# Mutational analysis of an antibody Fv against a PTS EIIB type-3 domain

The target was a PTS EIIB type-3 domain-containing protein from Bacillota, possibly a single domain of it. Its binding site spanned both helices and loops.

Target sequence: MKILLACNLGMSTSLLVEKIKEEAKKKNIDAEVDAVPFDKVALSVNQTDILLLGPQVRYLVNKFKDQFGDKIPVIEAMNMSDYALLKADNILRDAMDLYNKKK

Starting Fv: VH: QVQLQQSGPELVRPGASVKISCKASGYTFTEHEMNWVKQRPGQGLEWIGWIFPEYGVTKYNEKFKGKATLTVDKSSSTAFMQLSSLTSEDSAVYFCATTTSEGITYWGQGTTVTVSS VL: DIVMTQAAFSNPVTLGTSASISCRSSKSLLGYKGNLYLYWYLQRPGQSPQLLIYRASNRFSGVPDRFSGSGSGTDFALRISRVEAEDVGVYYCGQDYGFTYTFGTGTKLELK

The predicted pose of the binder on its target:
Amino acid sequence: MKILLACNLGMSTSLLVEKIKEEAKKKNIDAEVDAVPFDKVALSVNQTDILLLGPQVRYLVNKFKDQFGDKIPVIEAMNMSDYALLKADNILRDAMDLYNKKK
Amino acid sequence: QVQLQQSGPELVRPGASVKISCKASGYTFTEHEMNWVKQRPGQGLEWIGWIFPEYGVTKYNEKFKGKATLTVDKSSSTAFMQLSSLTSEDSAVYFCATTTSEGITYWGQGTTVTVSS
Amino acid sequence: DIVMTQAAFSNPVTLGTSASISCRSSKSLLGYKGNLYLYWYLQRPGQSPQLLIYRASNRFSGVPDRFSGSGSGTDFALRISRVEAEDVGVYYCGQDYGFTYTFGTGTKLELK
């Protein structure tokens, strides 16, 4: 499966991507995890299962759902506290819960 | 009542820079994108970009990358646009305008920039 | 980029009659949840643009009910019943489907 983070990129985002990869491996989830600037999501929309928005762009969540909801099963903003504290286990759990409910 | 009060007209020389301002009142400045729009004499509207003041997130029209720089001062509820390396093609009226749930909604009065060669 | 196409002039109209202004987008402005990301603006001579219609068919607060918008994913129209002298100006369609904005080139409404 493919998990894509859309945010205003920085060092925290890169570290969060690596922590999510580690958490997925620990839970035996075969996941490709990557991050893009929020305005480049269209270049990666194909084969994306889960799109997570960083807190700086959470106000755009409904536009993302309206644009990409036919191609990306799960589109949600990350919890602000979980993002700031790099709680990759919480982020992955919440994303997987939504993904499993979709089907 | 939402008001966007723009700075006064600018007469500038080619190659210089200019910074124009847009002071907002009557709404929560940090919760709405501030757009900038160019209109040359007798021409249509051309979107330059927006800034989201709470976090300083920006999006630019590719034509204006390197030409325009958008910033804000949250404490004064004021948005700014700097235009660099001015040419006669930059002579225009420039509007600031806010985005709401209803799209680009409230417009400033415009600032005329005249680049004199 | 999404290109917005308008004719430069409407047919001149007589006061009190109806006018129609067309706009076409190069790409569908219809979102997955059914929103149409199309807007109409009026710029009267010497004034800033003002919002008339948002999301293709909704009148902005204070806009008279003689203004109405309609359209599908790529073809849109602004209709003005009982045209008044104050309706003279340039009408722009605009779109914000993505994270950028584009405006049509404008249609000038003229009186006979």

In the final model, the site comprised target Y59, L60, K63, F64, K65, D66, Q67 and M80 in helices, and N8, F38, D39, P55, Q56, V57, G69 and D70 in loops. Binder residues are marked HC (heavy chain) or LC (light chain) and numbered sequentially along each chain. All structures and binding outcomes were computational predictions, not measurements. Each variant was built on, and compared with, the best design so far, termed the incumbent.

## 1. LC Y97→W

LC Y97, in CDR-L3, lay against target Q67 and made a backbone hydrogen bond to it. Under this mutation, predicted binding was essentially unaffected, and the starting design was retained. Tryptophan kept the packing but not the bond. The pose shifted, exchanging several HC contacts for others, so gains may have offset losses.

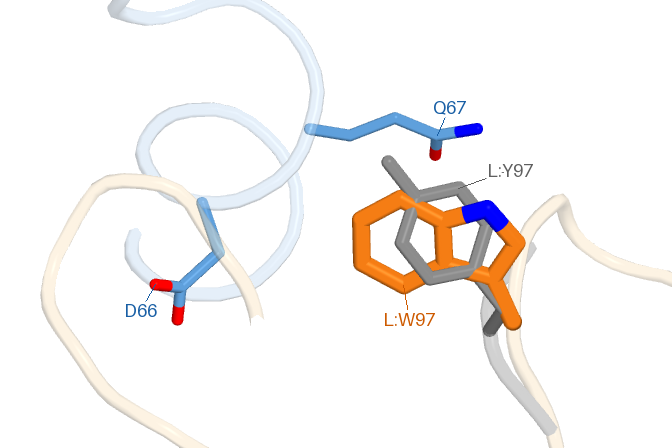
LC Y97→W beside target D66 and Q67, with the old side chain gray, the new one orange and target residues blue. The close-ups each come from a single predicted structure, whose polar contacts are dashed; the text follows the consensus of the predictions, so the two can differ.

## 2. LC Y37→G

LC Y37, in CDR-L1, rested against target K63 and D66 and hydrogen-bonded to D66. According to the prediction, the variant bound far worse than the incumbent. It could not be placed reliably on the target, plausibly because glycine supplies neither the ring nor its hydrogen-bond donor.

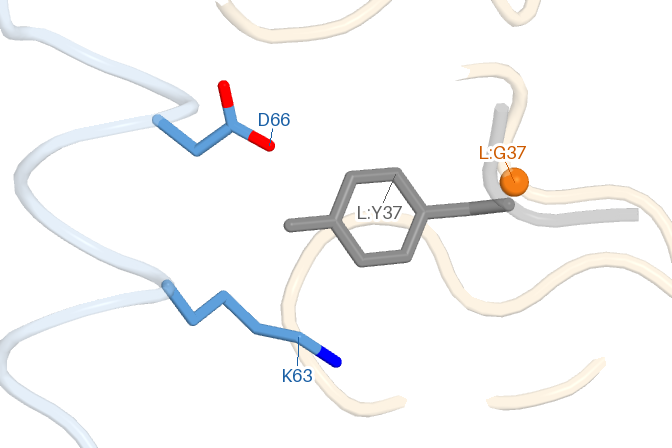
LC Y37→G overlaid on the incumbent's pose, with target K63 and D66.

## 3. HC E33→R / LC Y32→T / LC Y97→F

HC E33, in CDR-H1, contacted and hydrogen-bonded to target Y59. LC Y32, in CDR-L1, made backbone hydrogen bonds to target D66 and touched D66, G69 and D70, while LC Y97 engaged target Q67. By the model's reckoning, the variant was a much weaker binder than the incumbent. No dependable pose emerged. The charge reversal at HC 33 was one possible cause, but the three mutations were not separated.

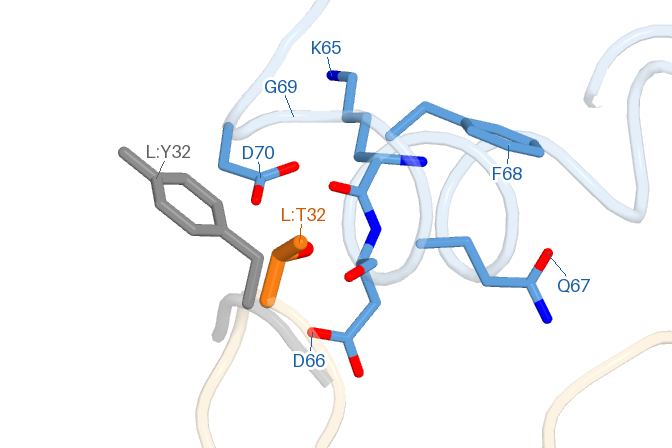
LC Y32→T overlaid on the incumbent's pose, with target residues K65 through D70.

## 4. LC G31→A

LC G31, in CDR-L1, only grazed target D66. With alanine there, computed binding stayed about level, and the mutation was not kept. The added methyl group packed against D66, but LC Y32 and LC K33 each lost a backbone hydrogen bond to that residue, and LC Y32 also lost its packing there. These changes may have cancelled out.

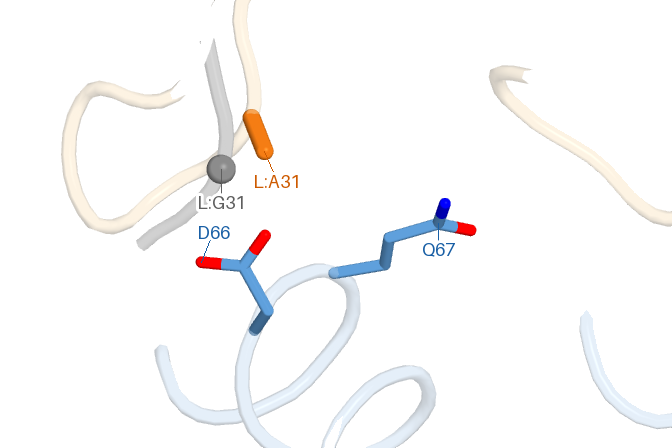
LC G31→A with target D66 and Q67.

## 5. LC Y32→R

LC Y32 held target D66 through backbone hydrogen bonds and also lay against target G69 and D70. Under the change to arginine, predicted binding was worse. Arginine preserved these contacts but formed no salt bridge with either aspartate, and LC N35 lost its hydrogen bond to target D66. The long, charged side chain may have disturbed the loop without a compensating gain.

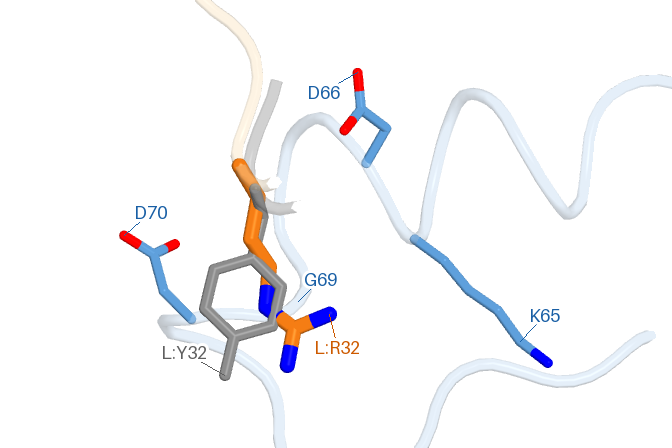
LC Y32→R with target K65, D66, G69 and D70.

## 6. LC Y32→V

The same tyrosine, adjoining target D66, G69 and D70, was replaced by valine. The variant was predicted to bind better than the incumbent and took its place. Valine kept the backbone bonds and the packing against D66 and D70, giving up only G69. No new contact explained the gain, although a compact, β-branched residue may have suited a position that bonded through its backbone.

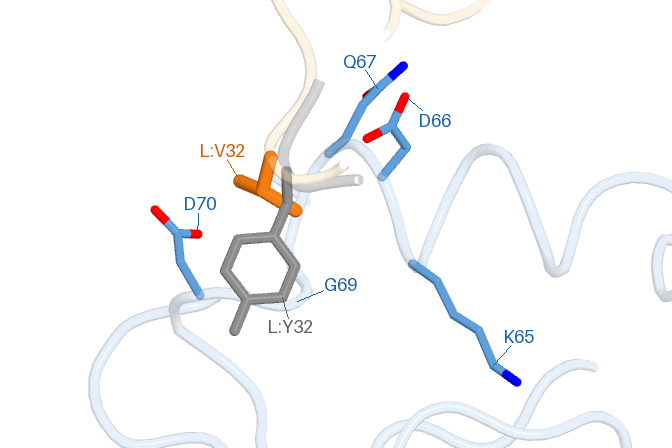
LC Y32→V with target K65, D66, Q67, G69 and D70.

## 7. LC Y37→L

LC Y37 still covered target K63 and D66 and hydrogen-bonded to the latter. The model rated the leucine variant a far weaker binder than the incumbent. As with glycine, the pose was uncertain, suggesting that aliphatic bulk could not replace a polar ring beside these charged residues.

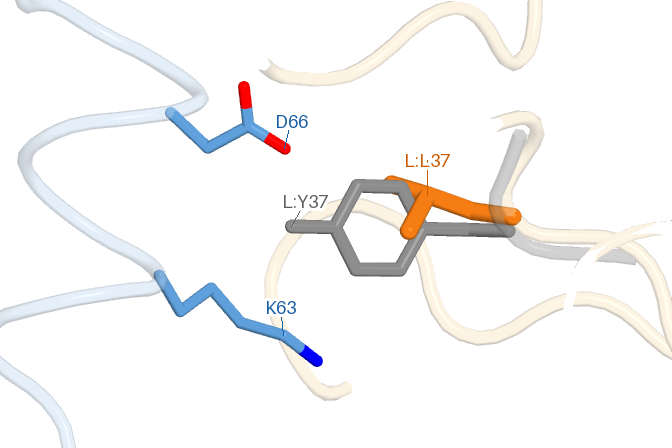
LC Y37→L overlaid on the incumbent's pose, with target K63 and D66.

## 8. HC F52→Y

HC F52, in CDR-H2, packed against target Y59. When tyrosine was substituted, modelled binding went up, and the mutation was carried forward with LC V32. The ring still met Y59, and its hydroxyl made no evident hydrogen bond to the target, so the contacts left the improvement unexplained.

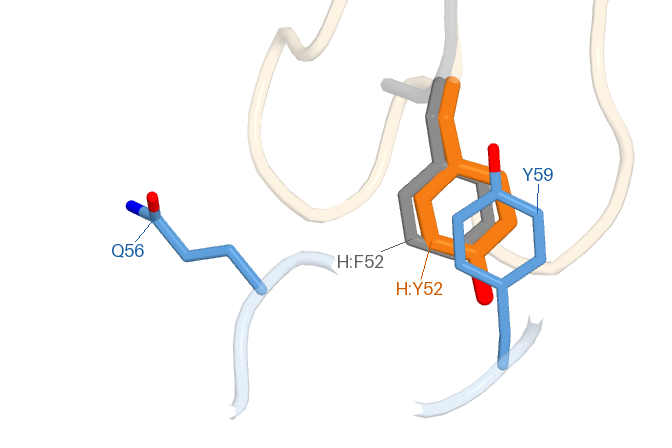
HC F52→Y with target Q56 and Y59.

## 9. HC Y52→D

The newly installed HC Y52, lying against target Y59, was changed to aspartate. Under this mutation, predicted binding was far worse, and tyrosine stayed. The model found no reliable pose. A short, charged side chain probably offered the target's ring too little surface and was costly to remove from water.

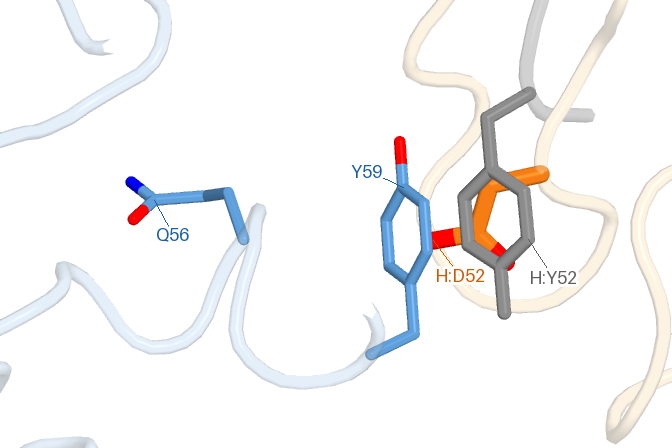
HC Y52→D with target Q56 and Y59.

## 10. HC G56→T / HC T58→I / LC T100→S

HC G56, in CDR-H2, and LC T100, in CDR-L3, had no consistent target contact, while HC T58 only brushed target F38. According to the prediction, the variant bound better than the incumbent, and all three mutations were kept. HC T56 lightly touched target N8, HC I58 remained marginal to target F38, and LC S100 made no stable contact. An indirect effect on loop shape was possible, but no single mutation could be credited.

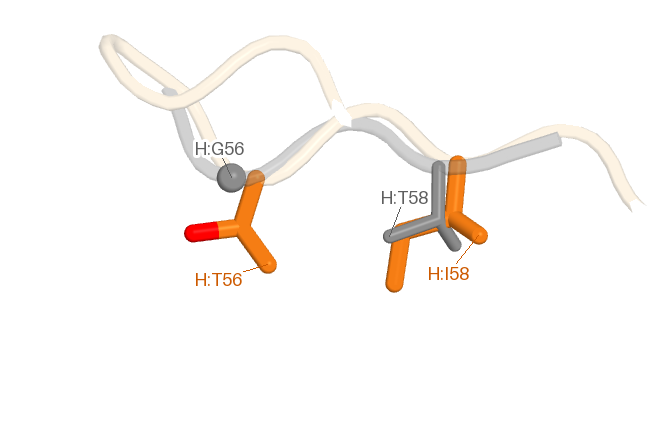
HC T58→I and HC G56→T, with no target residue near enough to be drawn.

## 11. HC K59→R / LC V32→A / LC F99→P

HC K59, in CDR-H2, formed a salt bridge with target D39, and LC V32 contacted target D66 and D70. LC F99, in CDR-L3, sat among target F38, D39, L60, K63 and F64. By the model's estimate, the variant was a much weaker binder than the incumbent. Its placement was too uncertain to assign contacts. Loss of the phenyl ring was a plausible contributor, though its effect was not isolated here.

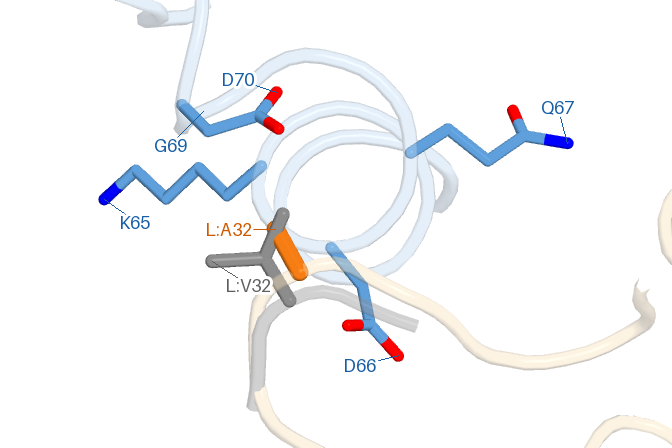
LC V32→A with target K65, D66, Q67, G69 and D70.

## 12. LC F99→R

LC F99 was next mutated alone, within its patch of target F38, D39, L60, K63 and F64. With arginine in this position, computed binding fell sharply. No credible pose was obtained. Although target D39 offered a potential charge partner, the largely hydrophobic patch, bordered by a lysine, probably accommodated a cation poorly.

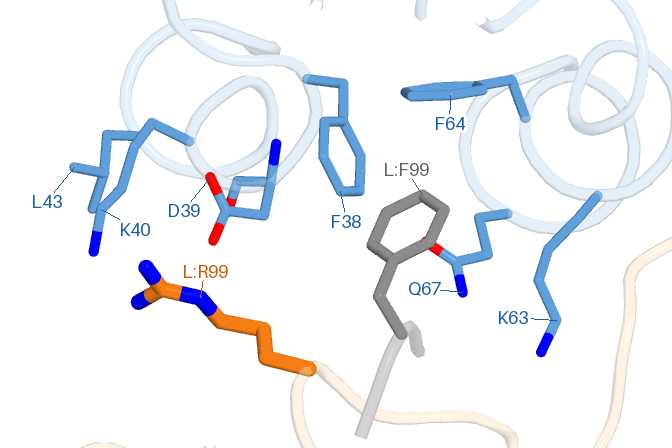
LC F99→R overlaid on the incumbent's pose, with target residues including F38, D39, K63 and F64.

## 13. HC Y55→Q / LC Y37→F / LC G98→P

In the incumbent, HC Y55 of CDR-H2 touched target Q56 and M80 and made a backbone hydrogen bond to target N8. LC Y37 engaged target K63 and D66, and LC G98 of CDR-L3 made a backbone hydrogen bond to K63. Under the three mutations, predicted binding was far worse.

HC Q55 retained only target Q56, while LC F37 lost the tyrosine's contacts and met target Q67 instead. LC P98 made backbone bonds to target K63 and Q67. LC K33 gained a salt bridge to target D66 but lost its packing there, and both it and LC V32 lost a backbone bond to D66. Erosion of this hydrogen-bond network may have mattered, but no one mutation could be blamed.

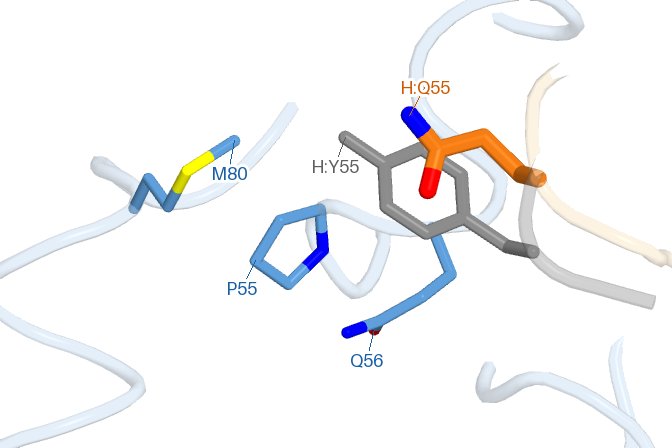
HC Y55→Q with target P55, Q56 and M80.

## 14. HC Y52→E

HC Y52, the aromatic partner of target Y59, was replaced by glutamate. The prediction had this variant binding worse than the incumbent. Glutamate still lay against Y59, but presumably matched it less well than a ring did. Its extra methylene may explain why the penalty was smaller than with aspartate.

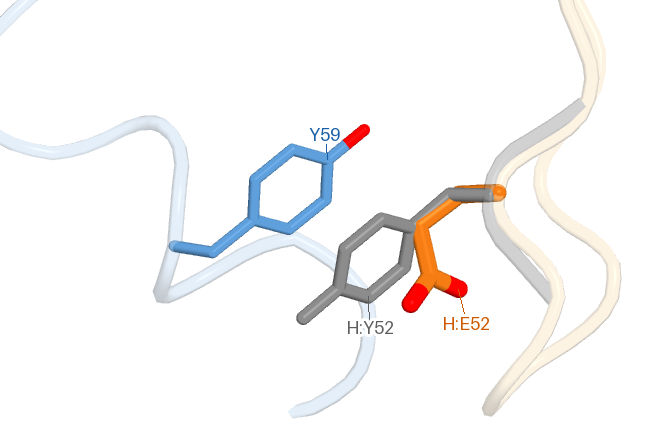
HC Y52→E with target Y59.

## 15. LC K33→Y

LC K33, in CDR-L1, contacted target D66 and made a backbone hydrogen bond to it. By the model's reckoning, the variant was a weaker binder than the incumbent. Tyrosine kept both interactions and also reached target K65, but LC F99 lost its contact with target K63. That loss, or the removal of a positive charge near target D66, may have outweighed the added packing.

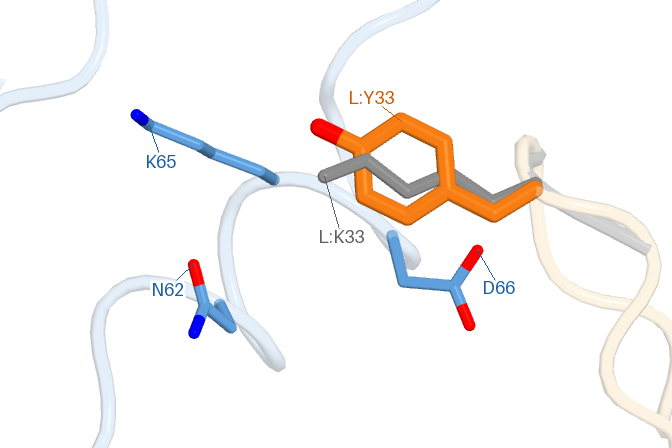
LC K33→Y with target N62, K65 and D66.

## 16. LC Y37→H

LC Y37 provided packing against target K63 and D66 and a hydrogen bond to D66. When histidine was substituted, predicted binding stayed about the same, and the incumbent was retained. Histidine kept the bond without the packing. LC Y101 gained a hydrogen bond to target K63, while LC N35 and LC Y97 lost theirs to target D66 and Q67, respectively. Set against glycine and leucine, this suggested that a ring able to hydrogen-bond to D66 was the useful feature.

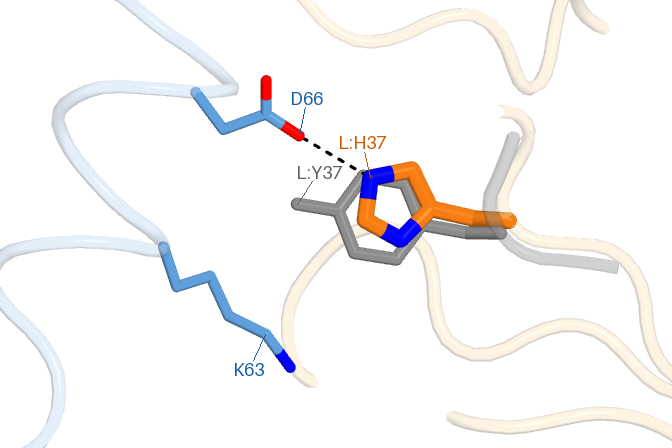
LC Y37→H with target K63 and D66.

## 17. HC Y52→S / LC D96→L / LC G98→L

HC Y52 lay against target Y59. LC D96 and LC G98, in CDR-L3, made backbone hydrogen bonds to target K63, and the aspartate added a salt bridge. Under these mutations, modelled binding was far worse.

HC S52 still touched Y59, but LC L96 scarcely reached K63. LC L98 kept its backbone bond and packed against target Q67 and F68. HC E33 lost its hold on target Y59, and LC N35 its bond to target D66. Weakening at both K63 and Y59 probably contributed, although the individual effects were unresolved.

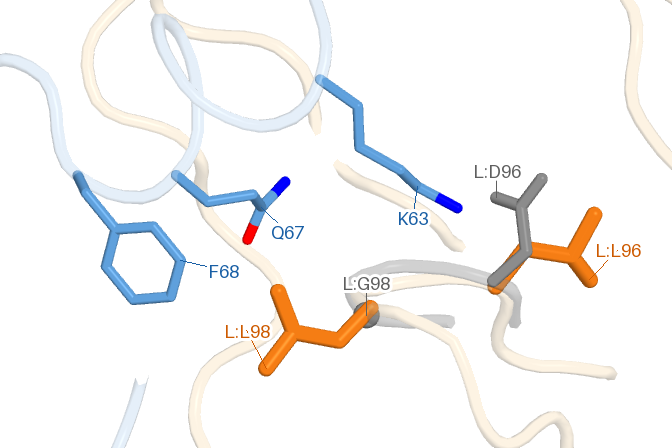
LC G98→L and LC D96→L with target K63, Q67 and F68.

## Final design and target preferences

The best design was variant 10, carrying HC F52→Y / HC G56→T / HC T58→I / LC Y32→V / LC T100→S. It was predicted to bind far better than the starting Fv, and its interface was modelled with confidence.

Final Fv: VH: QVQLQQSGPELVRPGASVKISCKASGYTFTEHEMNWVKQRPGQGLEWIGWIYPEYTVIKYNEKFKGKATLTVDKSSSTAFMQLSSLTSEDSAVYFCATTTSEGITYWGQGTTVTVSS VL: DIVMTQAAFSNPVTLGTSASISCRSSKSLLGVKGNLYLYWYLQRPGQSPQLLIYRASNRFSGVPDRFSGSGSGTDFALRISRVEAEDVGVYYCGQDYGFSYTFGTGTKLELK

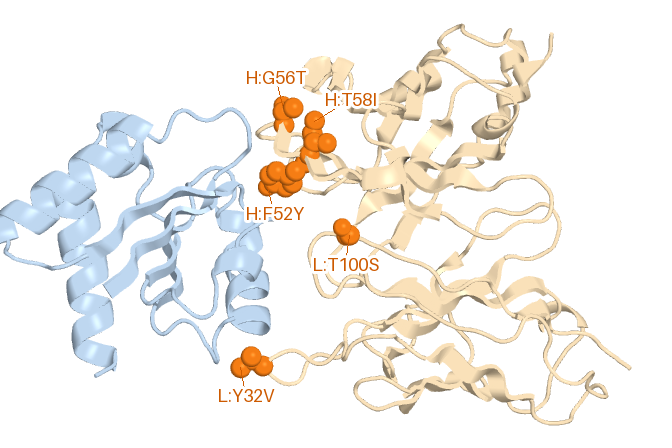
The final complex, with the target pale blue, the binder pale orange and side chains that differ from the start as orange spheres.

The predictions favored aromatic side chains against the target's nonpolar surfaces: phenylalanine at LC 99 against target F38, L60 and F64, and tyrosine, ahead of phenylalanine, at HC 52 against target Y59. HC E33, W50, Y55 and V57 extended the interface, though none was mutated alone.

Around target K63 and D66, they favored polar partners. LC 37 was best served by a hydrogen-bonding ring, either tyrosine or histidine. Valine was preferred at LC 32 and lysine at LC 33, both making backbone bonds to D66. The salt bridges from LC D96 to target K63 and from HC K59 to target D39 appeared worth preserving, although these positions were altered only in combination.

The predictions disfavored acidic residues at HC 52, arginine at LC 32 or LC 99, glycine or leucine at LC 37, and tyrosine at LC 33. Extra contacts brought no predicted benefit when existing ones were lost in exchange.